Biochemist: The target is a DUF6913 domain-containing protein from Belliella: MKIIKDEFIKSEIRKTRHLNTRKIAFPNTIHSVGILANDLQSFEQASDHLKVYFGENLKIDGYHGSILGYENEISSHDFSISGKPNEKILGFLSQNFDFIIVPTLKLSPYLLYLLVNSSCGFKIGFYSNENKEYLDLMIESQSKETETTIQQLLENFLKVKSAC

The starting nanobody, numbered sequentially, is: QVQLQESGGGLVQAGGSLRLSCAASGTLSRYRRAGWYRQAPGKEREFVATISDDGSTLYADSVKGRFTISRDNAKNTVYLQMNSLKPEDTAVYYCAVREPGSVNDKYWGQGTQVTVSS

The two are predicted to dock like this:
Amino acid sequence: MKIIKDEFIKSEIRKTRHLNTRKIAFPNTIHSVGILANDLQSFEQASDHLKVYFGENLKIDGYHGSILGYENEISSHDFSISGKPNEKILGFLSQNFDFIIVPTLKLSPYLLYLLVNSSCGFKIGFYSNENKEYLDLMIESQSKETETTIQQLLENFLKVKSAC
Amino acid sequence: QVQLQESGGGLVQAGGSLRLSCAASGTLSRYRRAGWYRQAPGKEREFVATISDDGSTLYADSVKGRFTISRDNAKNTVYLQMNSLKPEDTAVYYCAVREPGSVNDKYWGQGTQVTVSS
């Protein structure tokens, strides 16, 4: 069941990438941000740092791949056997985020589906061979802790924003 | 459902110290992240500090080096040690926790007033 869903989802990702003509647009103001992370810790660290940099009133939505019964989880249960997303996933895809942050070296197929199918014009995250084709601003995480890398990514984002 | 009660606020002279406590009515260890926030009159509530269950901390730039957050899960209490207080630290201080994975919703305490006179 999960393996069959994964193959359908991967096929949909390949189709979307082949046809994707997304316009990259650096955001002027920051009111709404998406987070896509493989685990709960990275998800929560990104959420806290975003609110430090952009304010407690920043609207955040997102998903993580930890399956512990917590909020904002994503799994194969959010997709039909033919790889079609449920209402929860469609709700995410309908949002106009100013940017999406990916504090993860490699997204699961479910999270990558969300990234690829989002109309968001600017996507930032950690550099990796898997991520480089999906992200517009990246920072290397080498031997640094995830939280430190998130801080540096947001600082670099703000430097780029101020130069525009 | 957790209930939070702050204590330890009061009037203090500039340069002084206060220690705030936040007692949780439930099991604090259930909440991976806990934090302190403050609201001065006429201003929006702002972040002060957070602490996670692994002990990692995050501070607002305005309080770094002066404030220290800690938690004691056995006592179901979060603390904020405030040193070198300034008049601009005057505010109602709130503690908050949120469910794991929650990004917007927090459970808030009722607040404790801190007043720093010059």

Structural biologist: All structures and outcomes here are computed predictions, not measurements.

Biochemist: Round one combines L58H, E99N and P100M. The binder's Leu58 packs against target Asp48, His49 and Val52, Glu99 grazes Glu44 and Glu71, and Pro100 rests on Tyr70, its backbone hydrogen-bonding to Glu71. Harmful or helpful?

Structural biologist: Very harmful, by prediction. No reliable pose emerges. Losing leucine's packing or proline's rigidity could matter, but the mutations can't be separated.

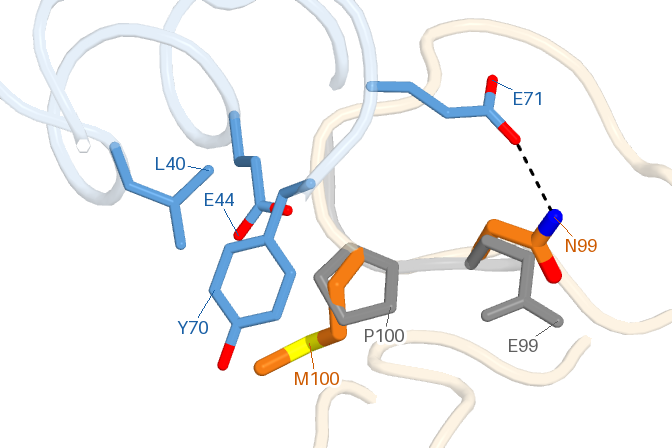
P100M and E99N near target Leu40, Glu44, Tyr70 and Glu71, with old side chains gray, new ones orange and target residues blue. These views use one predicted model apiece and draw its polar contacts as dashes; some don't hold up in repeat predictions, and the text doesn't count them.

Biochemist: Binder Gly101, in CDR3, makes backbone hydrogen bonds to target Glu44 and Asn72. Does G101K hold on more tightly?

Structural biologist: Seemingly not; its predicted grip loosens drastically, leaving no convincing pose. Despite the acidic neighbors, lysine probably lacks room, or can't adopt glycine's backbone shape.

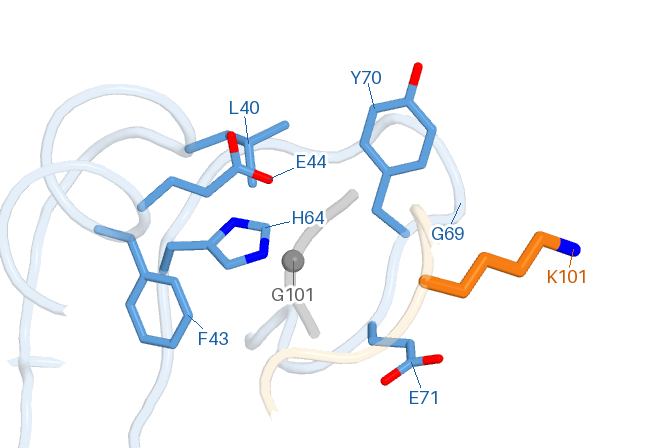
G101K laid onto the earlier pose, near target Phe43, Glu44 and Tyr70.

Biochemist: E99R, P100I and S102L alter the binder loop beside target Tyr70, where Ser102 hydrogen-bonds to target Glu71. An improvement over the reference, our best design so far?

Structural biologist: No, a large predicted step backward, without a dependable pose. Together, these bulkier residues may distort the loop.

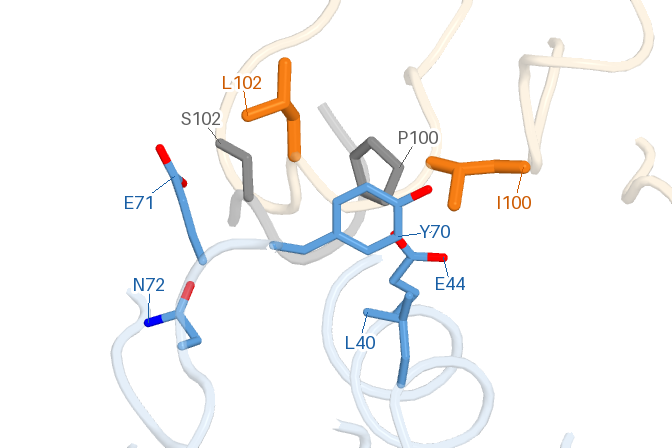
P100I and S102L near target Tyr70, Glu71 and Asn72.

Biochemist: Binder Asn104 hydrogen-bonds to the backbone of target Ile60, while Asp53 and Asp105 have no steady partners. Would D53S, N104F and D105A leave binding unaffected?

Structural biologist: No, predicted binding drops sharply, and the pose is uncertain. Phenylalanine can't supply that side-chain hydrogen bond, though no single mutation can be blamed.

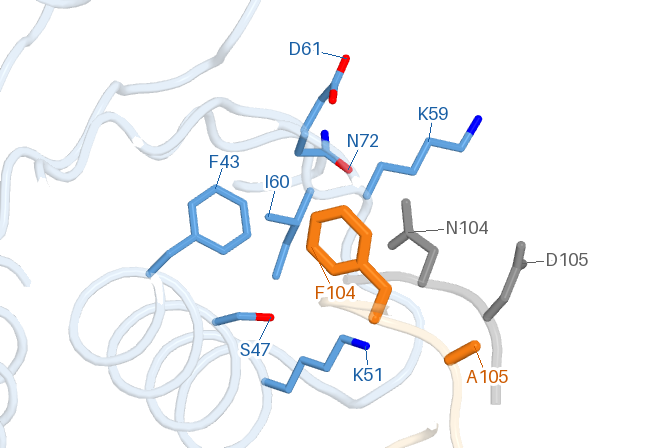
N104F and D105A near target Phe43, Lys51 and Ile60.

Biochemist: Binder Arg32, in CDR1, packs against target Leu40 and forms a salt bridge with Glu44. Is R32T beneficial, detrimental or neutral?

Structural biologist: Neutral in the prediction, so the starting design remains the reference. Threonine hydrogen-bonds to target Glu44, which may offset the lost contacts.

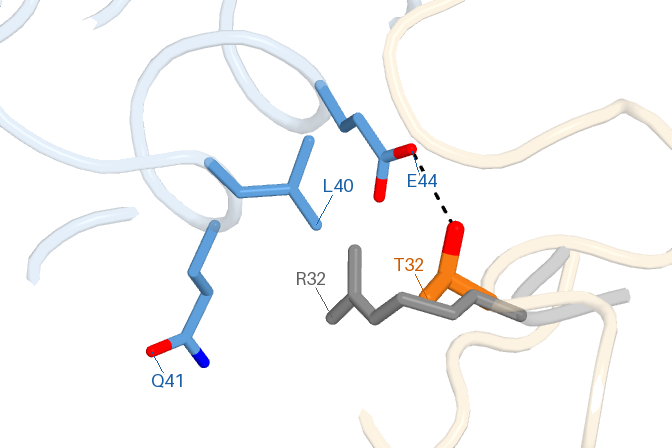
R32T near target Leu40, Gln41 and Glu44.

Biochemist: Binder Arg33 lies against target Glu44 and Asp48, pairing with the latter's charge. What does R33L do alongside R32K and L58I, at positions facing target Leu40 and Val52 respectively?

Structural biologist: It greatly weakens predicted binding, and no trustworthy pose remains. Removing a positive charge from an acidic surface is a plausible cause, though the other mutations may contribute.

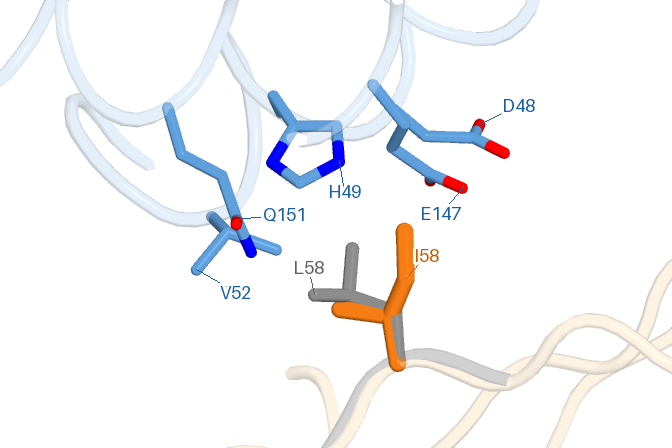
L58I laid onto the earlier pose, near target Asp48, His49 and Val52.

Biochemist: Binder Arg98 also forms a salt bridge with target Asp48. Is R98K harmful or helpful?

Structural biologist: Severely harmful in the model, with no settled pose. Lysine keeps the charge, so arginine's broad, hydrogen-bonding guanidinium group may be what counts.

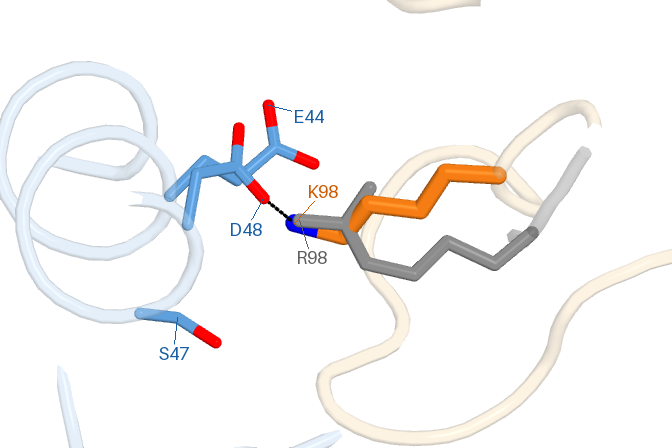
R98K near target Glu44, Ser47 and Asp48.

Biochemist: Now D105A alone, at a binder position without steady target contact. Does it hold on more tightly?

Structural biologist: Seemingly yes; predicted binding improves, and this becomes the reference. Alanine makes no steady contact either, but binder Asn104 switches its hydrogen bond from target Ile60 to Lys51. Binder Lys106 loses both its salt bridge with target Glu56 and its unfavorable closeness to Lys51. The loop may settle differently, or benefit from less negative charge near an acidic target.

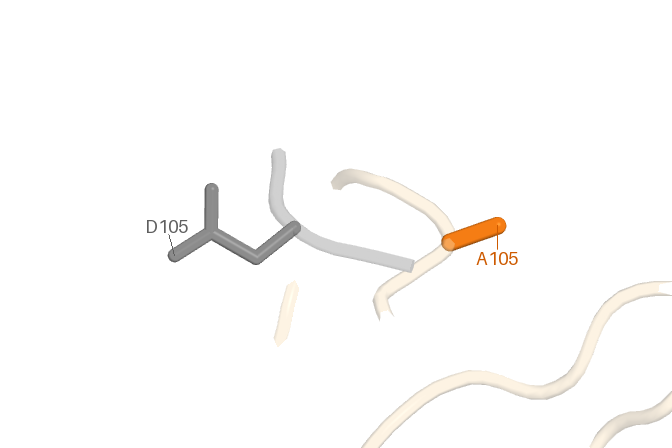
D105A, with the old binder laid onto the new pose and no target residue close enough to draw.

Biochemist: Binder Ser56, in CDR2, just brushes target Glu147. Is S56I an improvement?

Structural biologist: No, it's a predicted step backward. Isoleucine only skims target Gln41, Gln45 and Glu147, polar surroundings that probably offer a hydrophobic side chain little.

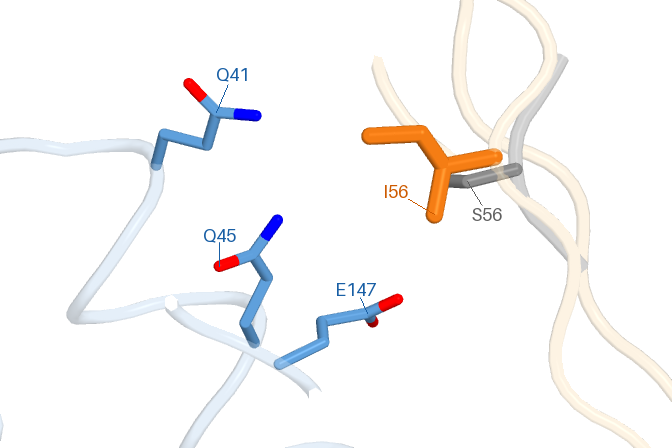
S56I near target Gln41, Gln45 and Glu147.

Biochemist: R32T returns, now alongside D105A, again replacing the arginine against target Leu40 and Glu44. Would binding be unaffected?

Structural biologist: Yes, essentially, as predicted before, and the reference stays. Threonine again hydrogen-bonds to target Glu44, suggesting that charge is optional here.

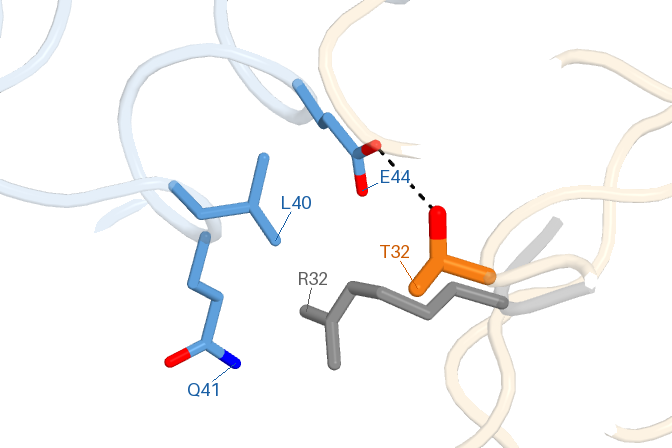
R32T near target Leu40, Gln41 and Glu44.

Biochemist: R33M replaces the binder arginine lying against target Glu44 and Asp48. Which label fits?

Structural biologist: Detrimental, computationally. Methionine hardly reaches either residue, the salt bridge disappears, and binder Asp54 loses its hydrogen bond to target Gln41. A long side chain without the charge seems insufficient.

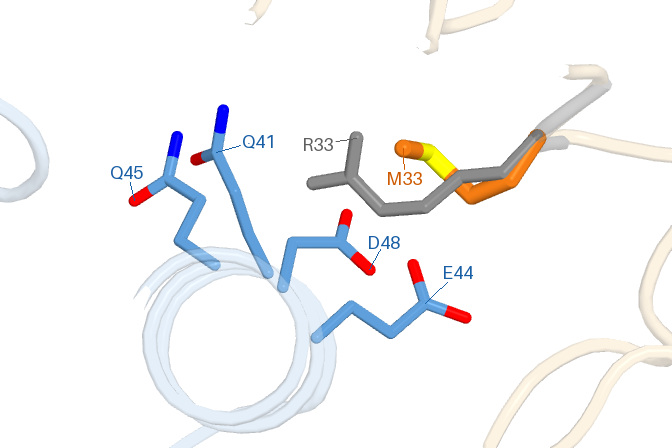
R33M near target Gln41, Glu44 and Asp48.

Biochemist: In the current reference, binder Ser102 only grazes target Glu71 and Asn72. What does S102A do?

Structural biologist: It strengthens predicted binding and joins D105A in the reference. Alanine grazes the same residues, so the contacts don't explain the gain.

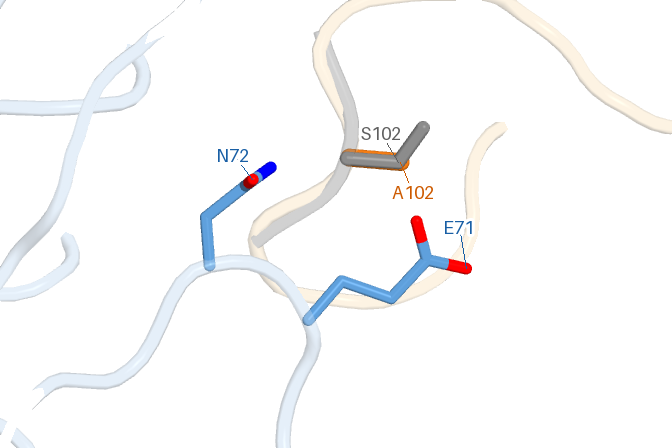
S102A near target Glu71 and Asn72.

Biochemist: L58R changes the binder leucine nestled against target Asp48, His49 and Val52. Harmful or helpful?

Structural biologist: Strongly harmful, the prediction says. Arginine gains a salt bridge to target Asp48 but gives up packing on His49 and Val52, and binder Asp54's bond to target Gln41 goes too. Leucine's snug hydrophobic fit apparently outweighs another charge pair.

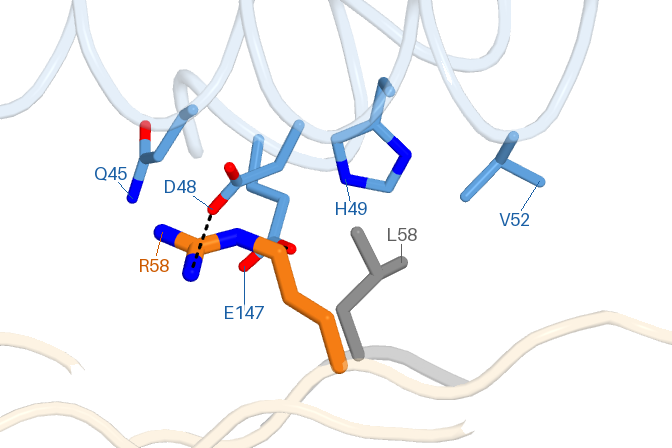
L58R near target Asp48, His49 and Val52.

Biochemist: Next come R30I, R32T and D53N. Of these binder positions, only Arg32 steadily touches the target, at Leu40 and Glu44. Does this variant hold on more tightly?

Structural biologist: Seemingly yes; its modelled grip tightens, and all three enter the reference. Thr32 hydrogen-bonds to target Glu44, while Ile30 and Asn53 make no steady contacts. Binder Glu99 now packs on target Tyr70, and Pro100 reaches Leu40 while losing its backbone bond to Glu71. That repacking may help, but R32T alone was neutral, and no single mutation earns the credit.

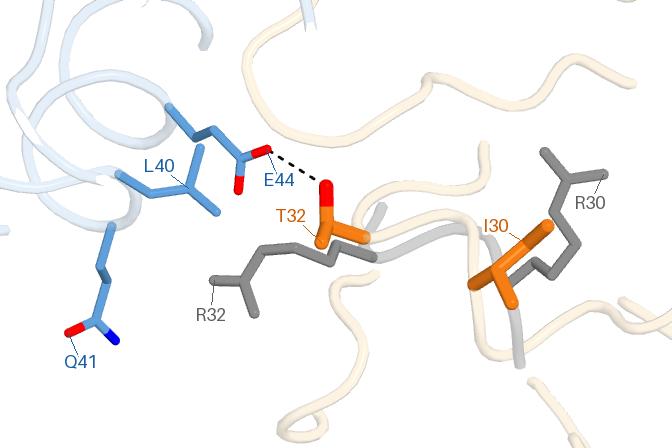
R32T and R30I near target Leu40, Gln41 and Glu44.

Biochemist: Binder Asp54 hydrogen-bonds to target Gln41, Arg98 pairs with Asp48, and Pro100 packs against Leu40 and Tyr70. Do D54E, R98K and P100E improve on the reference?

Structural biologist: No, they are a large predicted step backward. Binder Glu54 has no steady partner, though Lys98 keeps the salt bridge. Glu100 retains target Tyr70 and regains the backbone bond to Glu71, but loses Leu40. Binder Glu99 leaves Tyr70 and sits near the like charge of Glu71. Lost packing and repulsion may both contribute.

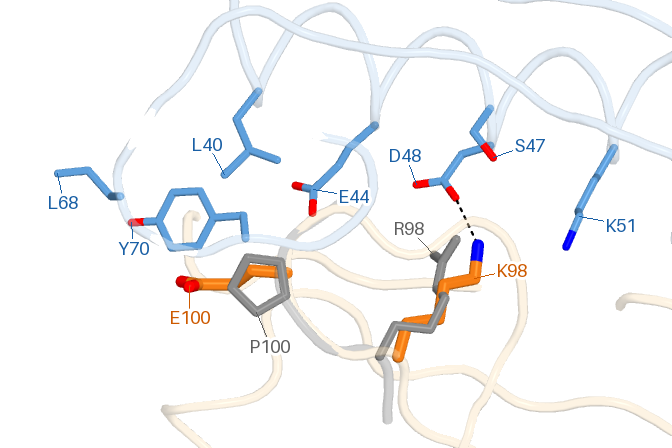
P100E and R98K near target Leu40, Asp48 and Tyr70.

Biochemist: Which design is best overall?

Structural biologist: The one carrying R30I, R32T, D53N, S102A and D105A, with a confident modelled interface and far better predicted binding than the start: QVQLQESGGGLVQAGGSLRLSCAASGTLSIYTRAGWYRQAPGKEREFVATISNDGSTLYADSVKGRFTISRDNAKNTVYLQMNSLKPEDTAVYYCAVREPGAVNAKYWGQGTQVTVSS

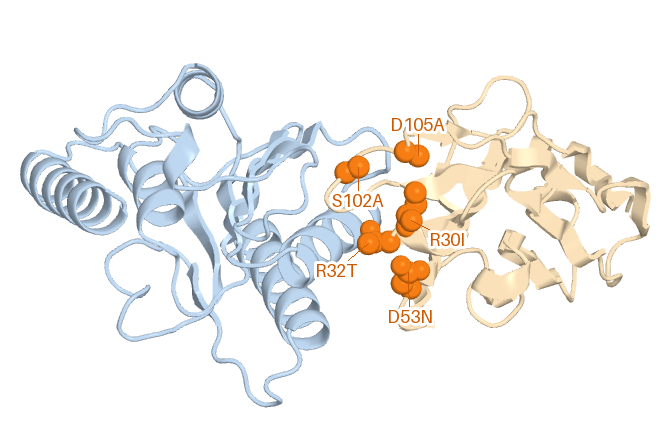
The final complex, with the target pale blue, the binder pale orange and side chains differing from the start as orange spheres.

Biochemist: So what does this target want?

Structural biologist: The predictions favor arginines at binder positions 33 and 98, facing the target's acidic helix around Glu44 and Asp48. They favor leucine at 58 against target His49 and Val52, and glycine at 101. Small polar threonine suffices at 32, and alanine is preferred at 102 and 105.

Other binder contacts were never varied alone: Pro100 on target Leu40 and Tyr70, Glu99 on Tyr70, Val103 on Phe43 and Ile60, and hydrogen bonds from Asp54 to Gln41 and Asn104 to Lys51. In the framework, binder Tyr37, Glu44 and Phe47 meet target Glu56, Asn57 and Val52, respectively.

The predictions argue against removing the charge at 33, substituting lysine at 98 or 101, placing isoleucine at the polar edge at 56, and trading Leu58's packing for a salt bridge.